Biochemist: The target is a DUF218 domain-containing protein from Streptomycetaceae.

Target sequence: MRIGRPRLPRTVRGRRRLVRGVVGACVLALLPSTWLYVSTADRLRTAADVPRTEVAVVFGAGLWKGGPSPYLARRLDAAAGLYRAGRIKAVLVTGDNSREDYDEPSAMRAYLSRHGVPAGRIVSDYAGFDTWDSCVRARRIFGVRQAVLISQTFHIRRAVALCEAAGVSSYGLGVDDKHDATWYYGSTREVFAAGKAALDATFHPSPEFLGPRERGVQRALASAP

Starting minibinder: MTFKEFLREVLREHGHTSEEAFYDYPFNAQKYIRYLIKQFLDGDTDRSEEMYKREILEELDRH

Folding the sequences together gives this model.
């Protein structure tokens, strides 16, 4: 692959114009990421200081042979921990169910059940195809108005910003992982995802699917302990 | 009732004799129908089986 060199102006005035243009382009490219950081500054929490919130939303992160990926398992461990500590009453798991043999919400439900969350406290969204879809569906299909969102630290700001834009009052619980190649890949993707997030938050596109309303969260919150 | 049993029943109602016909539909239609069936079978719904079947049949009719 060959990358051409940009032509440099030969005058001081021409070079000043070029520098201004480059700086302006960089500022515009960073606006979505800056918005994510500023708009979520007061919303991020640790497991120790997250307020009591009745619902946690756990976003999908992929399946491996034998169950949730390590990233997904860490999200689910955090949710189970909050439940056992009495900080939440219900968990909404949201993920991809696009293939016959790939079903994130079912795997997430099974994992939570094995880790101390009663089945009646787990609610599944089988149409959480991206973060925006998950947020809008949590609000409009499942009636969630307030939640703790659980994801990796590189993703959590975007999740909070998008769910706030969708009408879900949110705190973000970022789970820590080793900063390995997968973490850096996710962090790189998040730079580009910030732009999409700005468009989603501005234009409020319809989620891919808006099937029937569901009362599962309301039932999970009403369940006797 | 299993996922395959539910899918087969709805396809039969739409006029298909084989569940293989499902895979001839656009991928987005397949995704939507899978979502509906799973959401119903999960059991966290106030909606009847007939309401879910009607939604699926409408999606099949679009294609």
């Amino acid at each position: 692959m060959r990358i051409g060199r940009p032509r440099l102006p030969r005058t001081v005035r021409g070079r000043r114009r070029l520098v201004r243009g480059v700086v302006g382009a960089c500022v515009l490219a960073l606006l979505p990421s800056t918005w994510l950081y500023v708009s979520t500054a007061d919303r991020l929490r640790t497991a120790a200081d997250v307020p009591r919130t009745e619902v946690a939303v756990v976003f999908g992160a992929g399946l491996w042979k034998g169950g949730p990926s390590p990233y997904l398992a860490r999200r689910l461990d955090a949710a189970a921990g909050l439940y056992r500590a009495g900080r939440i009453k219900a968990v909404l798991v949201t993920g991809d169910n696009s293939r016959e043999d790939y079903d994130e919400p079912s795997a997430m439900r099974a994992y939570l059940s094995r880790h101390g969350v009663p089945a009646g406290r787990i609610v599944s969204d089988y149409a959480g195809f991206d973060t925006w879809d998950s947020c809008v569906r949590a609000r409009r299909i499942f009636g969630v108005r307030q939640a703790v969102l659980i994801s990796q630290t590189f993703h959590i700001r975007r999740a909070v910003a998008l769910c706030e834009a969708a009408g879900v009052s949110s705190y973000g619980l970022g789970v820590d992982d080793k900063h390995d190649a997968t973490w850096y890949y996710g962090s790189t993707r998040e730079v580009f995802a910030a732009g999409k997030a700005a468009l989603d938050a501005t234009f409020h596109p319809s989620p891919e699917f808006l099937g029937p309303r569901e009362r599962g969260v309301q039932r999970a919150l009403a369940s006797a302990p | 009732m299993t996922f395959k049993e539910f899918l087969r029943e709805v396809l039969r109602e739409h006029g298909h004799t084989s569940e293989e016909a499902f895979y001839d539909y656009p991928f987005n239609a397949q995704k939507y129908i899978r979502y509906l069936i799973k959401q119903f079978l999960d059991g966290d719904t106030d909606r009847s089986e007939e309401m879910y079947k009607r939604e699926i049949l409408e999606e099949l009719d679009r294609h």

Structural biologist: All structures and binding outcomes here are computed predictions, not measurements.

Biochemist: What does Asn28Arg do in the binder's third helix?

Structural biologist: It is predicted to bind more tightly and becomes the running best. Asparagine only grazes the target's Glu208 and Phe209. Arginine, probably thanks to its reach, hydrogen-bonds to the Glu208 backbone and rests against Phe209.

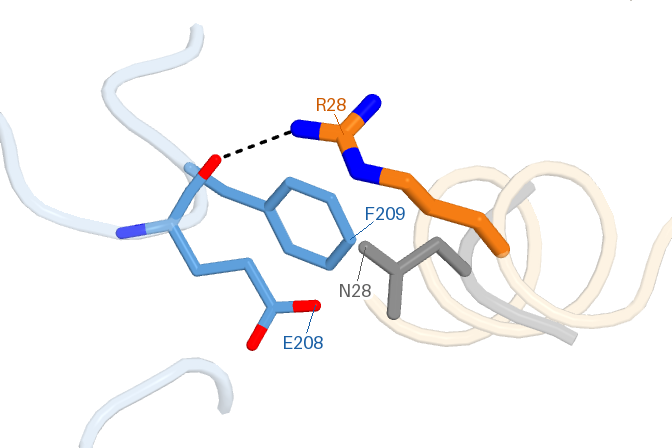
Asn28Arg, with the old side chain gray, the new one orange, and target Glu208 and Phe209 blue. In every panel, a dashed line is a polar contact in that particular model; the description keeps to bonds found in a majority of the models.

Biochemist: And Lys38Leu, further along that helix?

Structural biologist: Computed binding goes down. Lysine forms a salt bridge with target Asp103 and lies against Tyr126. Leucine touches the target's Tyr126 and Asn97 but has no charge to offer Asp103, which may explain the loss.

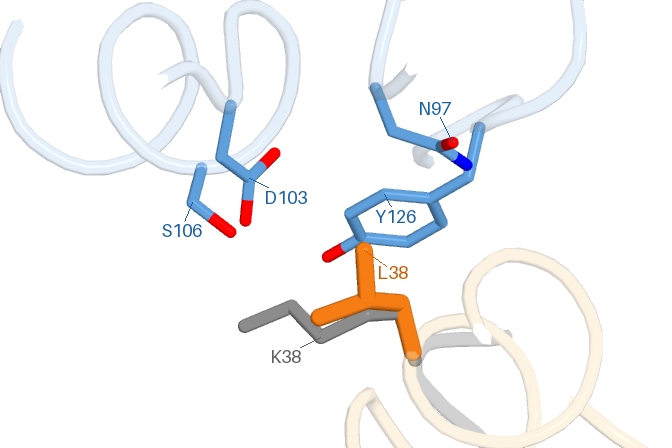
Lys38Leu beside target Asn97, Asp103 and Tyr126.

Biochemist: What about Asp44Thr, in the following loop?

Structural biologist: The calculation strongly disfavors it. Aspartate holds target Arg219 through a salt bridge and a backbone hydrogen bond. The variant cannot be placed reliably on the target, so blaming the missing charge is only an inference.

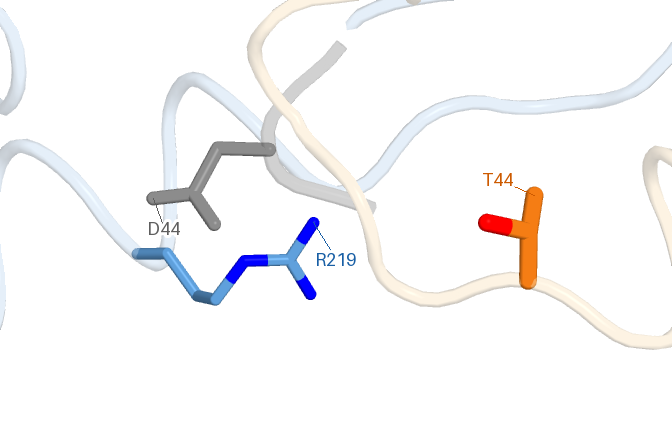
Asp44Thr laid onto the earlier design's pose, near target Arg219.

Biochemist: How does Lys38Tyr fare?

Structural biologist: It is predicted to bind more weakly. Like leucine, tyrosine contacts target Asn97 and Tyr126 but gives up the salt bridge to Asp103. Packing apparently cannot replace that charge pair.

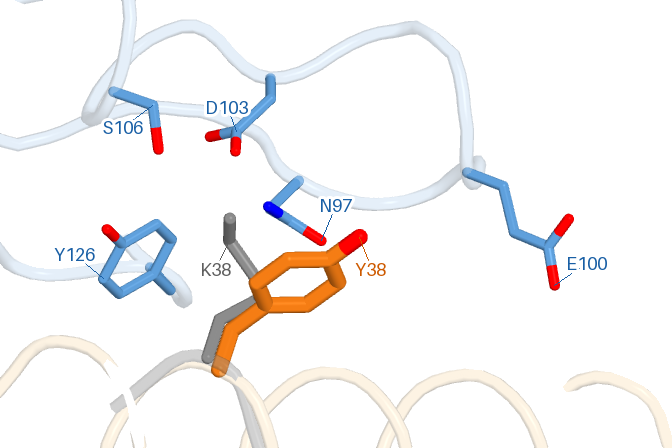
Lys38Tyr with target Asn97, Asp103 and Tyr126.

Biochemist: What happens with Tyr32Gly, also in the third helix?

Structural biologist: Computed binding is about the same, and the running best keeps tyrosine. Its ring leans on target Phe209, which glycine hardly reaches, so that contact seems to contribute little.

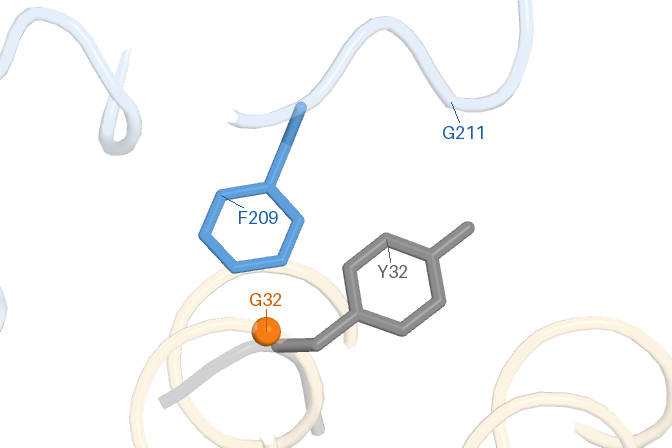
Tyr32Gly near target Phe209 and Gly211.

Biochemist: And the trial with Lys38Val?

Structural biologist: The modelled interface deteriorates sharply, leaving no dependable pose. Valine cannot reproduce lysine's salt bridge to target Asp103. It is also short and branches near the backbone, which suits helices poorly and might explain the larger drop.

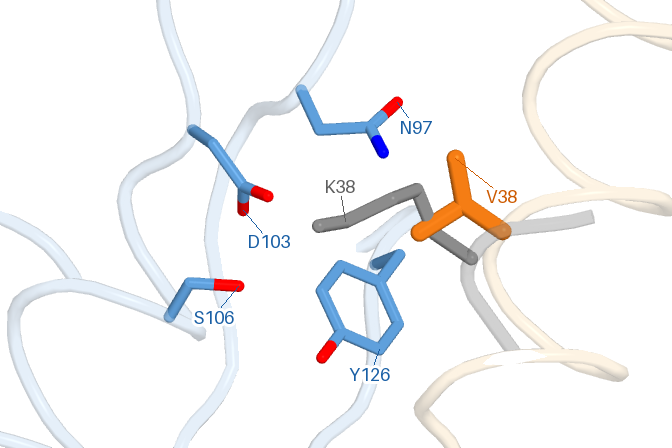
Lys38Val alongside target Asn97, Asp103 and Tyr126.

Biochemist: What about Asp42Ser, near the end of that helix?

Structural biologist: Computed binding goes up, and the swap joins Asn28Arg in the running best. Serine stays against target Tyr126 but loses aspartate's hydrogen bond to it and the salt bridge to target Arg109. The binder's Asp44 now pairs with Arg109, so removing one of two nearby acids may let the other settle better.

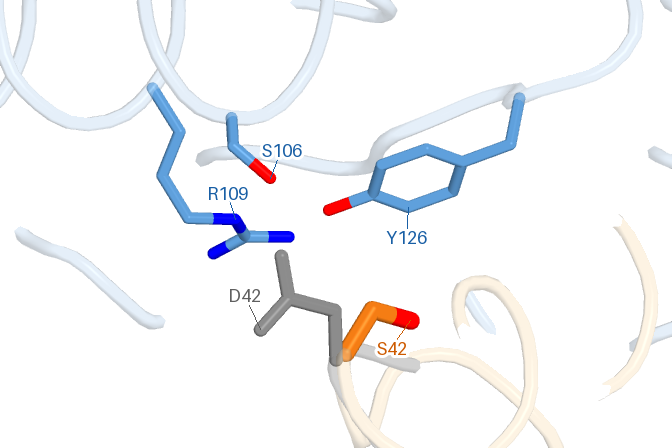
Asp42Ser with target Ser106, Arg109 and Tyr126.

Biochemist: What does Arg47Thr do in the loop?

Structural biologist: The calculation has no real preference, so arginine stays. Both touch target Pro212. Threonine exchanges the salt bridge with target Glu214 for a hydrogen bond to the neighboring Arg213 backbone, seemingly an even trade.

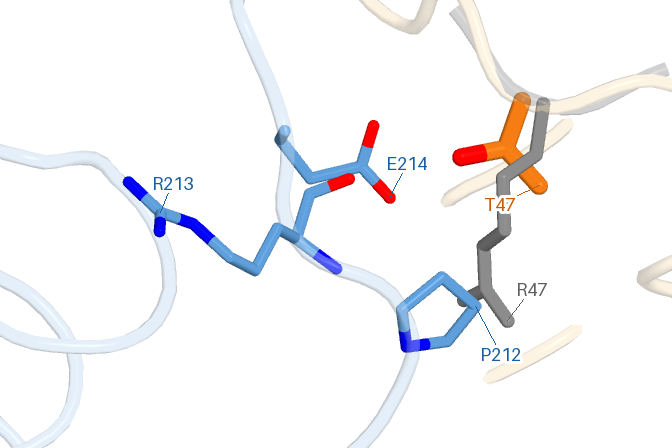
Arg47Thr beside target Pro212, Arg213 and Glu214.

Biochemist: And Arg47Phe?

Structural biologist: That swap is disfavored by the calculation. The ring still meets target Pro212, but no polar contact replaces the salt bridge to Glu214, a likely reason for the decline.

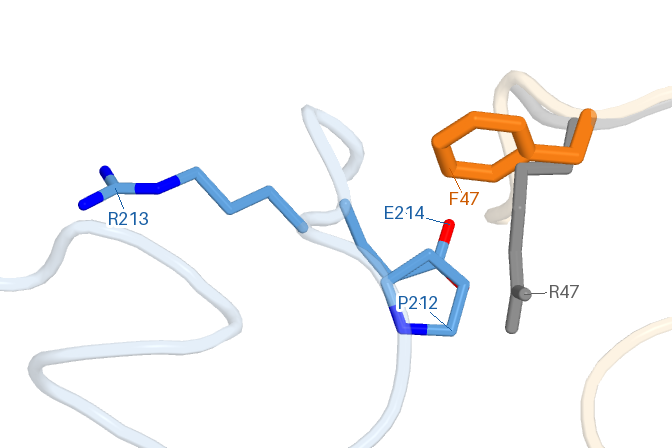
Arg47Phe beside target Pro212, Arg213 and Glu214.

Biochemist: How about Gln39Leu, back in the third helix?

Structural biologist: The modelled interface deteriorates. Glutamine hydrogen-bonds to the target backbone at Ser124 and Tyr126 and nestles against Tyr126. Leucine touches target Glu214 instead, and probably suffers from having no amide to make those bonds.

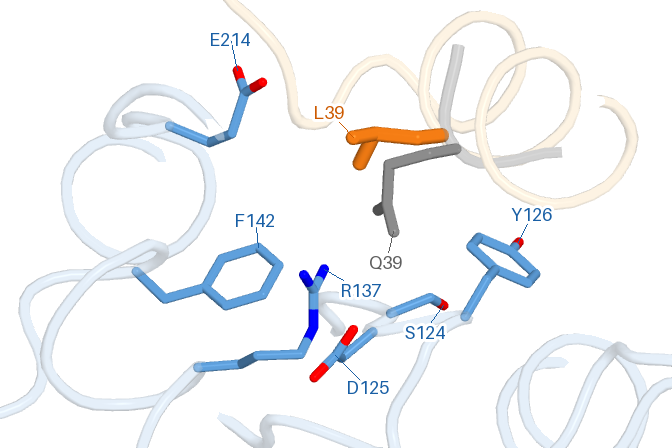
Gln39Leu among target Ser124, Tyr126 and Glu214.

Biochemist: What comes of Arg47Asn?

Structural biologist: It is predicted to bind more tightly and is carried into the running best. Arginine's contact with target Pro212 and salt bridge to Glu214 give way to hydrogen bonds with the target's Arg213 backbone and Glu214. Threonine bonds to that backbone but not to Glu214, so engaging both may be the advantage. Binder Tyr35 and Leu36 also gain contacts with target Gly211 and Pro212, respectively.

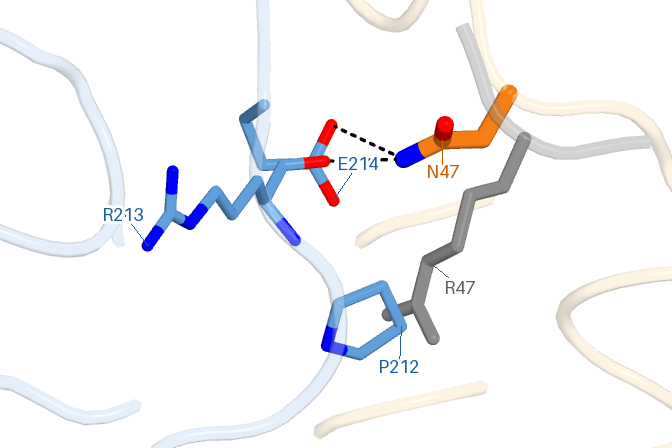
Arg47Asn beside target Pro212, Arg213 and Glu214.

Biochemist: And Thr45Lys, in the same loop?

Structural biologist: Computed binding falls. Threonine hydrogen-bonds to target Glu214, whereas lysine finds no lasting partner despite its complementary charge. Binder Asp44 also loses target Arg109 and Val123, suggesting that the loop is disturbed.

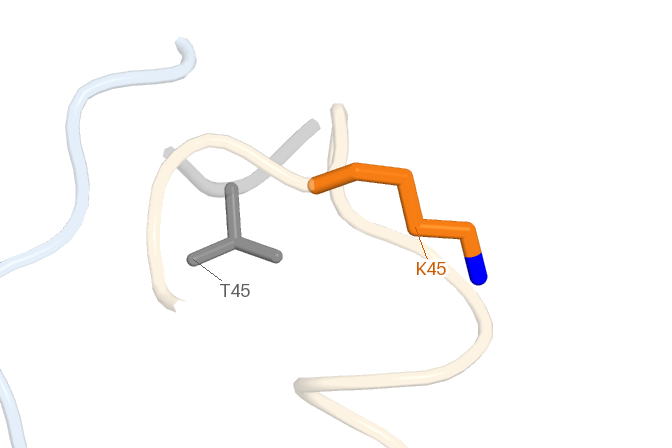
Thr45Lys, with the old binder laid onto the new pose and no target residue close enough to draw.

Biochemist: What does Asp44His do?

Structural biologist: It is predicted to bind far more weakly. In the running best, aspartate pairs with the target's Arg109, touches its Val123 and hydrogen-bonds to its Ser124 backbone. Histidine merely brushes target Pro212 and Glu214, and binder Ser42 and Asn47 lose contacts too. Together with the threonine result, this suggests that the negative charge matters.

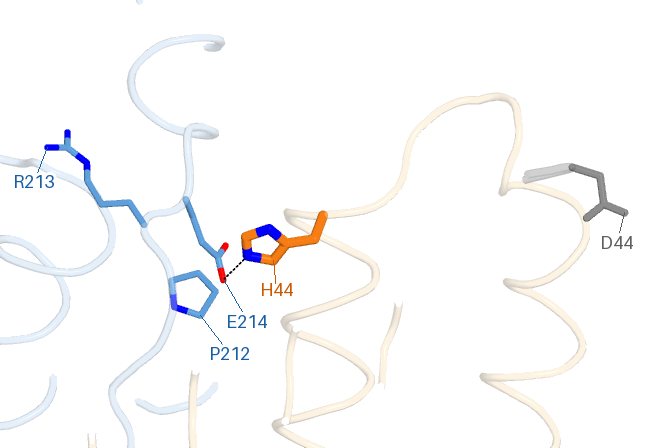
Asp44His, with the old binder laid onto the new pose, near target Pro212, Arg213 and Glu214.

Biochemist: How does Gln39Tyr turn out?

Structural biologist: It is heavily disfavored by the calculation, with no trustworthy placement from which to read new contacts. The bulky ring may not fit where glutamine bonds to the target backbone at Ser124 and Tyr126.

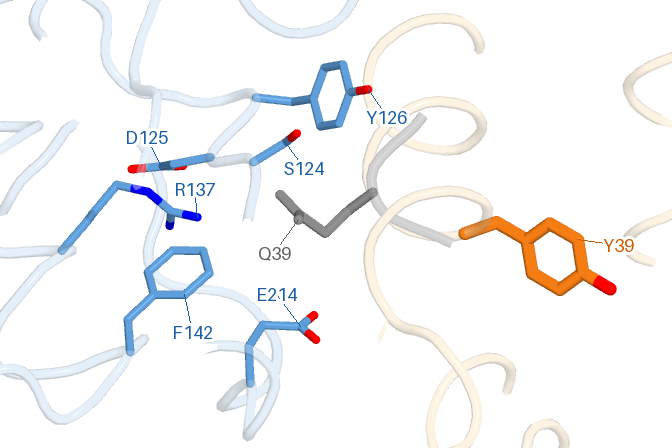
Gln39Tyr laid onto the earlier design's pose, among target Ser124, Tyr126 and Glu214.

Biochemist: What about Arg34Lys, in the third helix?

Structural biologist: The modelled interface gets worse. Arginine hydrogen-bonds to the target's Ser98 backbone and lies along its Arg99 and Glu100, while lysine just skims target Asn97. Binder Tyr23 also loses its hydrogen bond to Glu100. Since the charge is unchanged, arginine's reach and broad guanidinium group probably make the difference.

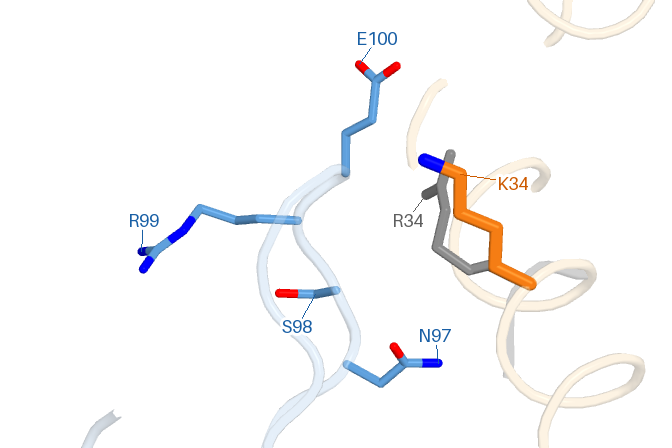
Arg34Lys with target Asn97, Ser98, Arg99 and Glu100.

Biochemist: And Phe27Tyr, earlier in that helix?

Structural biologist: Computed binding hardly moves, so phenylalanine stays. It scarcely contacts target Ser98, whereas tyrosine hydrogen-bonds to that residue's backbone. The contacts don't explain why this brings no gain.

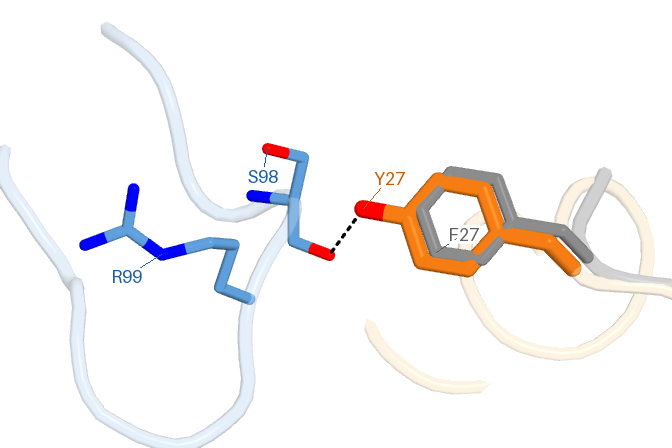
Phe27Tyr near target Ser98 and Arg99.

Biochemist: Which design is best overall?

Structural biologist: Asn28Arg + Asp42Ser + Arg47Asn, which is predicted to bind much more tightly than the start and has a confidently modelled interface.

Its sequence: MTFKEFLREVLREHGHTSEEAFYDYPFRAQKYIRYLIKQFLSGDTDNSEEMYKREILEELDRH

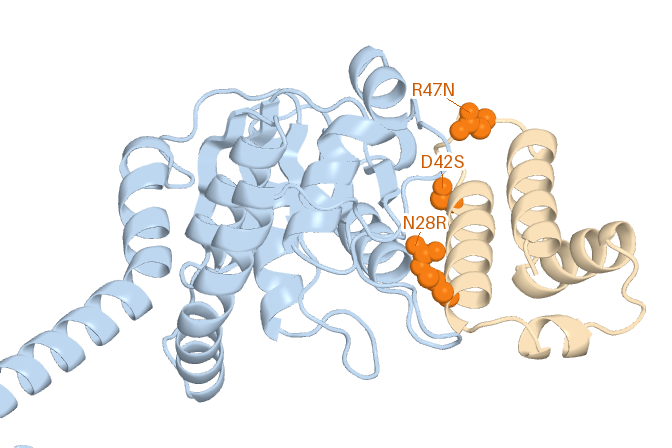
The final complex, with the target pale blue, the binder pale orange, and the side chains from Asn28Arg + Asp42Ser + Arg47Asn as orange spheres.

Biochemist: So what does this target want from a binder?

Structural biologist: The predictions favor well-placed polar side chains along the binder's third helix and the following loop. On the helix, they favor arginines at 28 and 34 to reach the target backbone at Glu208 and Ser98, lysine at 38 for target Asp103, glutamine at 39 for the target backbone at Ser124 and Tyr126, and a small, neutral serine at 42. Binder Tyr35 sits among target Tyr126, Arg137 and Phe209, though no trial tests it.

In the loop, they favor aspartate at 44 for target Arg109, with threonine at 45 and asparagine at 47 hydrogen-bonding to target Glu214. Binder positions 27 and 32 tolerate the swaps tried. The changes to avoid, by these predictions, are uncharged replacements at 38 or 44, hydrophobic or aromatic side chains at 39 or 47, and lysine at 34 or 45.